The target is a pentapeptide repeat-containing protein.

Target sequence: MEDLIHIQKTFEKIVFIDKRVNNREFEDCIFKNCDFSNSDFSNNTFMDCEFIDCNLSMTQLLGTSLKTVNFTNCKLMGIQFHSCTDFLFGVNFQDCVLDYSSFSNKKMPKTKFNNCSMKEVSFIGTILTQSVFDNCNLEGAIFNDTQLKEVNFLTAYNYKIDPEYNPMKKARFSSQGIPGLLDKYDIKIQ

Starting minibinder: MELTLEQVFDLVSKILDSKGELKEEYKKYLESKGWKLIAEKIDGKLVLDVFNPKGEFVFRISS

Backbone model:
Amino acid sequence: MEDLIHIQKTFEKIVFIDKRVNNREFEDCIFKNCDFSNSDFSNNTFMDCEFIDCNLSMTQLLGTSLKTVNFTNCKLMGIQFHSCTDFLFGVNFQDCVLDYSSFSNKKMPKTKFNNCSMKEVSFIGTILTQSVFDNCNLEGAIFNDTQLKEVNFLTAYNYKIDPEYNPMKKARFSSQGIPGLLDKYDIKIQ
Amino acid sequence: MELTLEQVFDLVSKILDSKGELKEEYKKYLESKGWKLIAEKIDGKLVLDVFNPKGEFVFRISS
Repeated sequence: MEDLIHIQKTFEKIVFIDKRVNNREFEDCIFKNCDFSNSDFSNNTFMDCEFIDCNLSMTQLLGTSLKTVNFTNCKLMGIQFHSCTDFLFGVNFQDCVLDYSSFSNKKMPKTKFNNCSMKEVSFIGTILTQSVFDNCNLEGAIFNDTQLKEVNFLTAYNYKIDPEYNPMKKARFSSQGIPGLLDKYDIKIQ
Repeated sequence: MELTLEQVFDLVSKILDSKGELKEEYKKYLESKGWKLIAEKIDGKLVLDVFNPKGEFVFRISS
């Protein structure tokens, strides 16, 4: 129904008692200062949307489409982005906490992560070609069978990535970050 | 009255028309039920604050 489609609206500080929203379409919407933690946002469509200063930690996104969705200053702990639909999946993050989230098997080239905490994030089987990790803490992040061609890690830190299992042609690393590519050899670098 | 998140979004669809303008008849209906709606135009943009009959803030919407 048309009542399930929201276009060009900014929602702020929503207060509610049941955190379930399904089968809705949000186009060109902004969500500000909302606590959606532990919500069920399954089977929705968000297109050209922004989340600003929101808490979405542990939100369920099964079957939800995220098409050009930007998150700024959001808590996104434990999000299973791998459960989102694949078609036109597109997200970017600035000043976010993504700890314990999963992007496993997602196709997300040219994705921008800026100033994010990404501890123990899963990138197993993810396509990240030409993506940027700018000033991101990747402590414990899992890169396995991850396409890293032309990825920019110049200002990222705490990563451990095995070059034998993660194609990284033309990927950019700082000299300070190179030890993270040698972690499996258990060597001392001083 | 406490609303579910579904009811919040449904309320938004009822209180604003397709052009983002306030539906005055529905506003009057809600006020008759004890709701308080504070509407203001800022730079040509509607800003609406909604309070339930207990006087509690529920949401702000701009369009």

All structures and outcomes here are computed rather than measured, with each effect on binding judged by a model's score for the interface.

What happens with L5I, in the binder's first helix? The variant is superior to the starting design by the score. Leucine packs against the target's F16, V21, F36 and F41 and makes a backbone hydrogen bond to its D18. Isoleucine keeps only F16 from that set and adds the target's K19, while binder I61 loses touch with target K9. Both side chains are hydrophobic, but isoleucine branches closer to the backbone, which may favor a different seating of the helix. The contacts alone do not explain the gain. This design becomes the current lead.

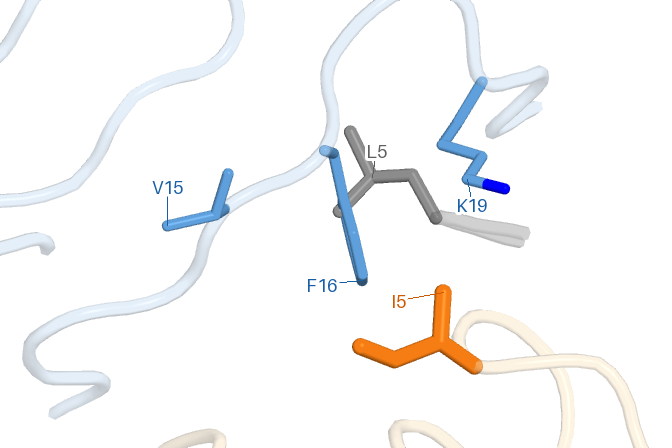
L5I near target V15, F16 and K19, with the old binder laid onto the new pose; in the close-ups the old side chain is gray, the new one orange and target residues blue. Here and below, any dashes link polar atoms that lie close in one sampled model; a bond that most other predictions lack is treated as absent in the text.

How does R60K, in the binder's third strand, compare? It is far inferior by the score, and the current lead stays. Arginine and lysine both pack against the target's E12 and form a backbone hydrogen bond with it, and both are positively charged. Arginine's broader, flatter tip might suit this surface better, but the unchanged contacts give no clear reason for so large a drop.

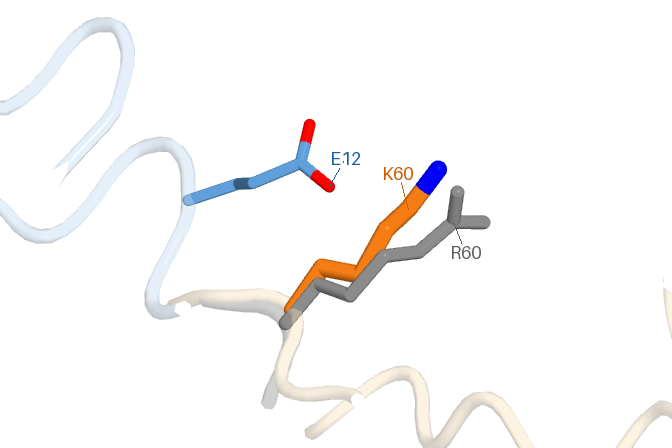
R60K beside target E12.

What does S62T do, further along that strand? This step is predicted to be highly damaging and is not kept. Threonine preserves serine's backbone hydrogen bond with target T10, and the differences appear elsewhere. Binder E6 gains contact with target F16 and binder I61 with target K9, while binder D10 loses a hydrogen bond to target H6 and binder S63 leaves target K9. The added methyl group may nudge the whole binder into a less favorable position.

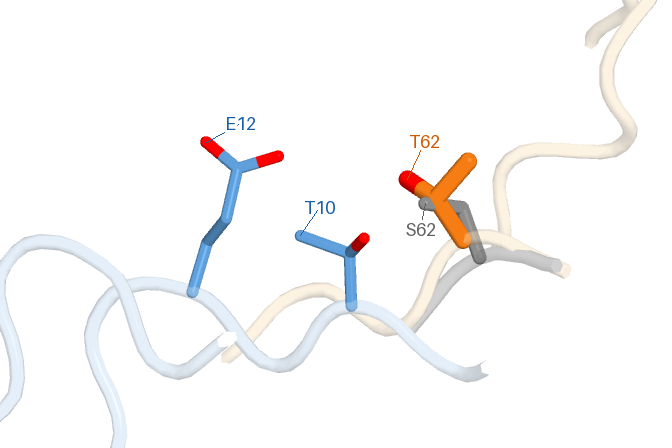
S62T with target T10 and E12.

Back in the first helix, what comes of S13L? The substitution is predicted to be advantageous. In the current lead, serine makes a hydrogen bond to target H6. Leucine instead packs against the target's H6, K9 and F11, where two rings and the carbon stretch of a lysine offer a natural partner for a nonpolar side chain. Covering that patch probably outweighs the lost hydrogen bond and the contacts given up elsewhere: binder I5 with target K19, and binder F9 with target H6 and F26. The current lead now carries L5I and S13L.

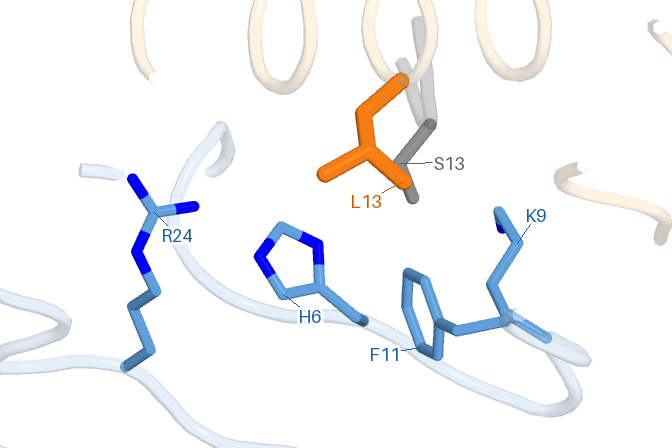
S13L among target H6, K9, F11 and R24.

How does the design respond to I61W in the third strand? By the score it is far inferior, so isoleucine remains. Binder I61 rests against target F11, whereas the tryptophan variant cannot be placed on the target with confidence. Tryptophan is also hydrophobic, so the likely trouble is a double ring too bulky for the space.

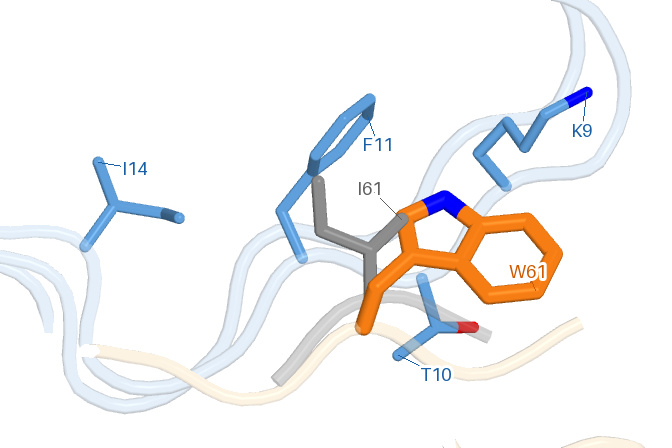
I61W near target K9, T10, F11 and I14, with the variant laid onto the earlier design's pose.

What is the effect of L37V, in the binder's first strand? It is predicted to be tolerated, with essentially no change. Neither leucine nor valine touches the target consistently, so a modest trim here probably leaves the interface undisturbed. The current lead keeps its leucine.

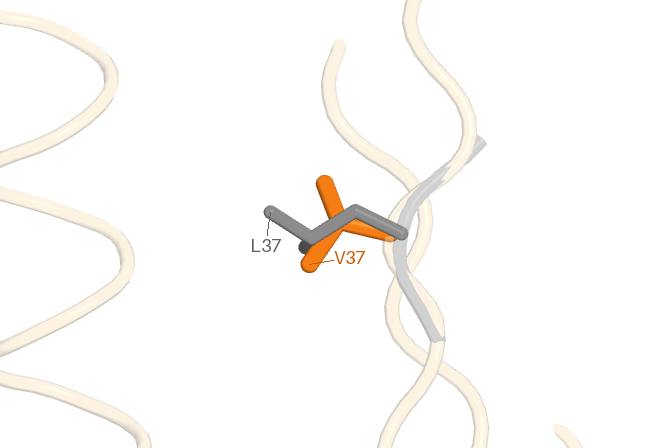
L37V, with no target residue close enough to be drawn.

Where does F9L, in the first helix, leave the design? It is inferior by the score and is set aside. The binder's phenylalanine spans the target's F11, I14 and F16, while leucine retains I14 and F16 but misses F11. This suggests that hydrophobic character is only part of the requirement, and that the ring's reach is needed to cover the whole patch.

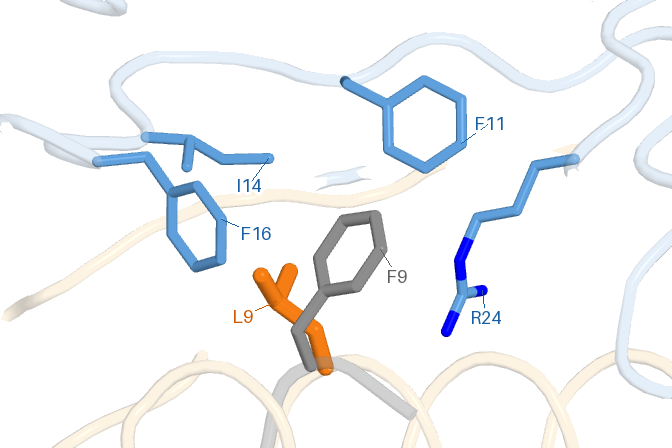
F9L with target F11, I14, F16 and R24.

What follows from L13Q, in the same helix? The prediction is that it is severely damaging, and leucine stays. In place of leucine's packing on target H6, K9 and F11, the glutamine variant has no reliable binding arrangement. Glutamine is of broadly similar size but ends in a polar amide. Since serine also trails leucine here, the site appears to prefer nonpolar bulk.

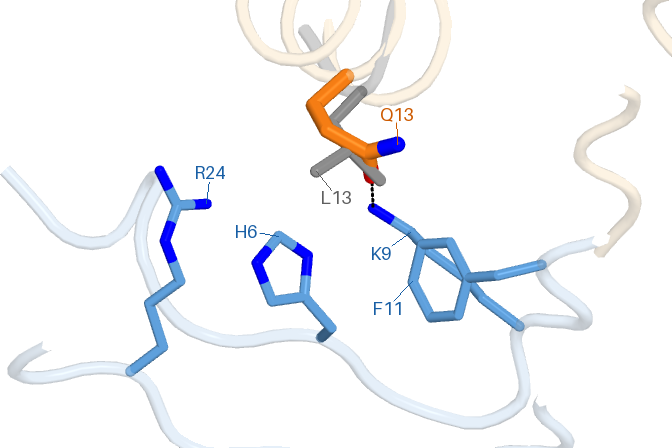
L13Q among target H6, K9, F11 and R24.

How does F57D, in a binder loop, fare? The score is about level, so the step is predicted to be tolerated but is not adopted. Phenylalanine lies against target K13, and aspartate forms a salt bridge with the same residue. Lysine offers both a carbon chain and a charged tip, and the two ways of engaging it seem to be worth about the same here.

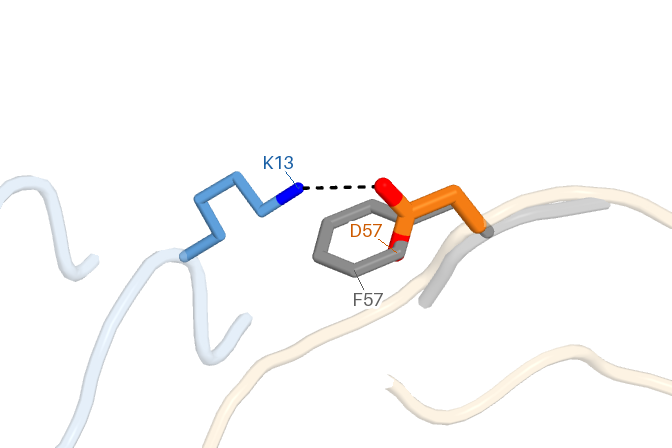
F57D beside target K13.

What does S62Q bring to the third strand? The result is far inferior by the score, and the current lead is unchanged. Glutamine keeps the backbone hydrogen bond to target T10, so the contacts do not account for the loss. Both threonine and glutamine are larger than serine, which hints that this position favors a small side chain.

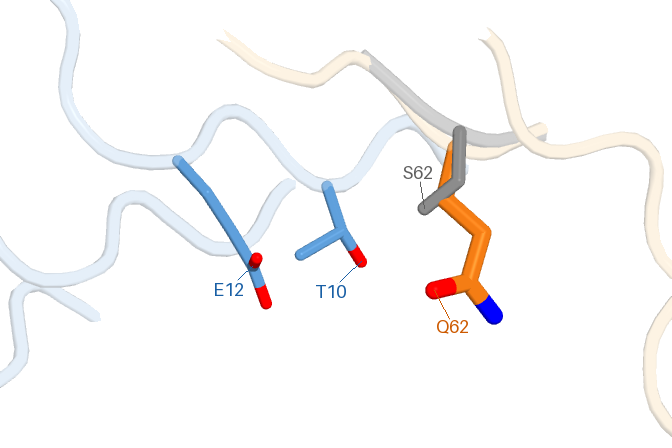
S62Q with target T10 and E12.

What about F9D in the first helix? This substitution is predicted to be very damaging and is discarded. Phenylalanine covers target F11, I14 and F16, but with aspartate the model finds no convincing placement for the binder. A short, charged side chain would leave that patch uncovered and be costly to bury, which fits the milder loss with leucine, a residue that is at least nonpolar.

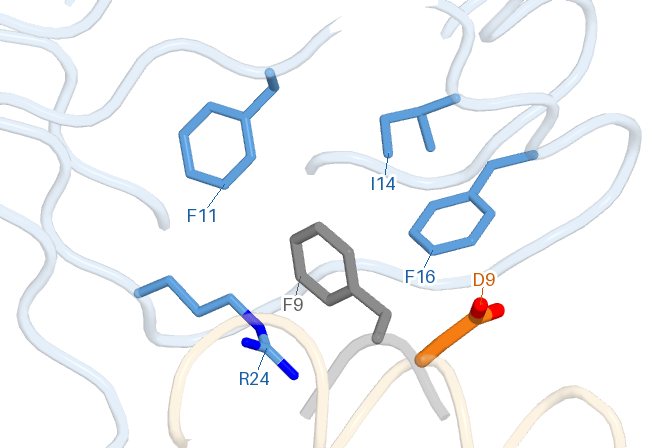
F9D near target F11, I14, F16 and R24, with the variant laid onto the earlier design's pose.

How does I5K, near the start of that helix, turn out? It is inferior to the current lead by the score, so isoleucine is retained. Isoleucine packs against target F16, while lysine trades that contact for a hydrogen bond to the backbone of target V15. An exposed hydrogen bond competes with water and probably does not repay the lost hydrophobic contact.

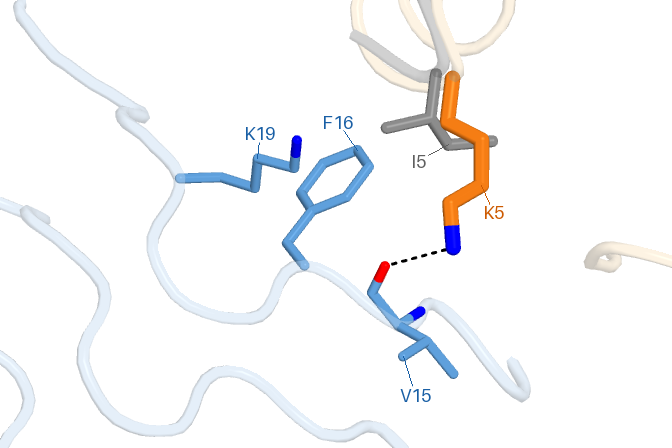
I5K with target V15, F16 and K19.

What changes with D17Y, toward the helix's other end? The step is predicted to be strongly damaging and is not carried forward. Aspartate forms a salt bridge with target K9. Tyrosine packs against that lysine instead and makes a hydrogen bond to target H6. Meanwhile binder S63 gains a hydrogen bond to target K9, and binder L13 loses its packing there. The new contacts apparently fail to make up for the missing charge pair and the disturbance to the binder's L13.

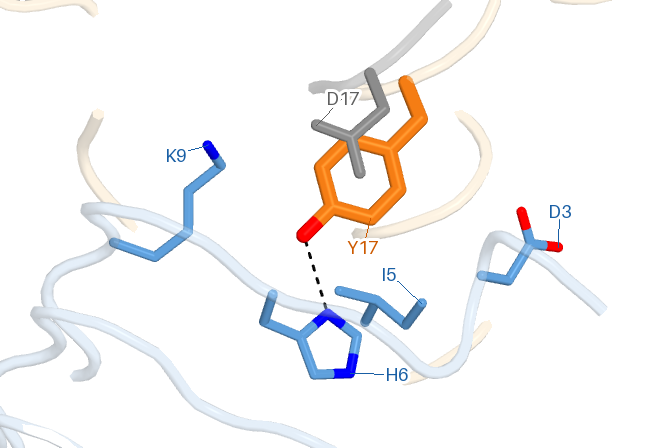
D17Y near target D3, I5, H6 and K9.

And how does K14Y, also in the helix, perform? It proves far inferior by the score, leaving the current lead in place. The binder's lysine only grazes target D3, whereas tyrosine packs against target E2. A positive charge may be useful near this acidic end of the target even without a firm contact, though such sparse contacts leave the explanation uncertain.

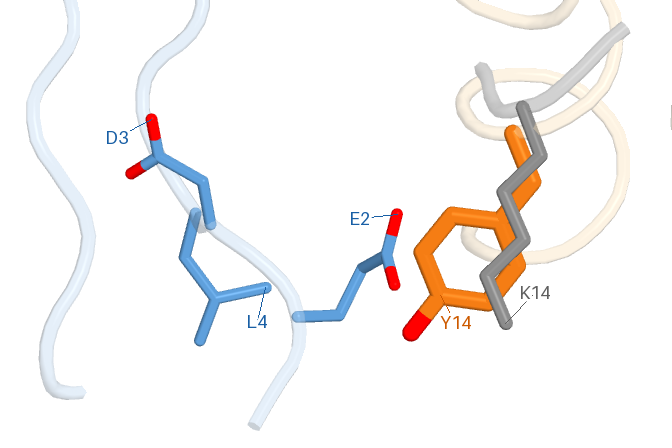
K14Y near target E2, D3 and L4.

What is the result of I61N in the third strand? It is predicted to be highly damaging and is dropped. Isoleucine packs against target F11, and the asparagine variant yields no trustworthy model of the complex. A polar amide is a poor match for that aromatic ring. Taken with the tryptophan result, this points to a site that needs both nonpolar character and moderate size.

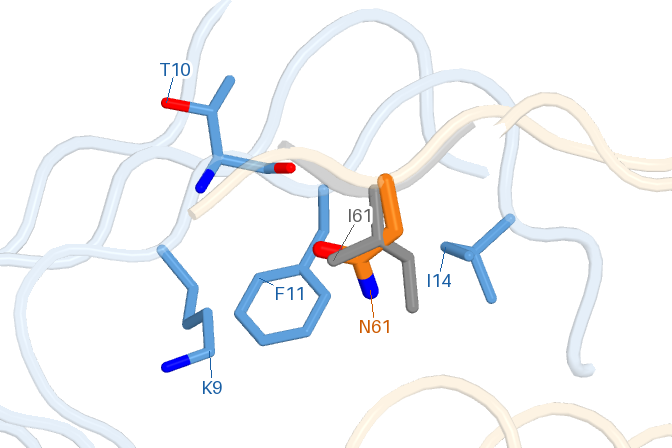
I61N near target K9, T10, F11 and I14, with the variant laid onto the earlier design's pose.

The best design overall carries L5I and S13L. It is far superior to the starting design by the score, and its interface is predicted with confidence.

Final sequence: MELTIEQVFDLVLKILDSKGELKEEYKKYLESKGWKLIAEKIDGKLVLDVFNPKGEFVFRISS

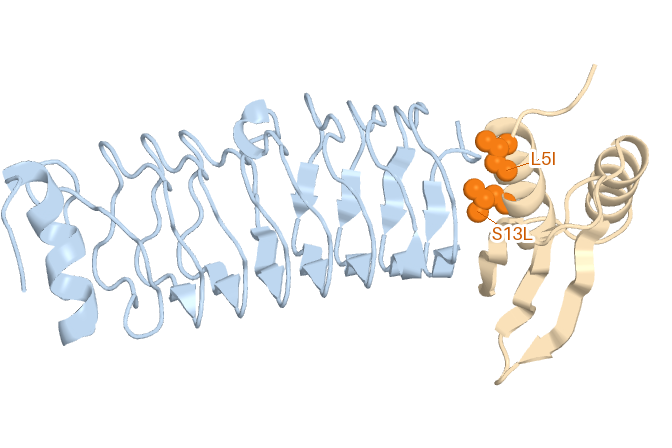
The whole final complex, with the target in pale blue, the binder in pale orange and the side chains that differ from the start as orange spheres.

For this target, the predictions favor well-fitted hydrophobic cover over its F11, I14 and F16, extending to its H6 and K9. On the binder's helix, that means isoleucine at position 5, an aromatic ring at 9 and leucine at 13. On the binder's third strand, it means a medium-sized nonpolar residue at 61, with F59 lying against target I14. Binder R60 and S62 pair through their backbones with target E12 and T10, and the predictions prefer arginine and the small serine even over close relatives.

Around this core, they favor keeping binder D17 opposite target K9 and binder K14 near the target's acidic end. Binder D10 also forms a modelled salt bridge with target R24, though no step tests it. Binder position 57 accepts phenylalanine or aspartate, and 37 accepts leucine or valine. The predictions argue against polar or charged side chains at binder positions 5, 9, 13 and 61, extra bulk at 61 or 62, and tyrosine in place of the charges at 14 and 17.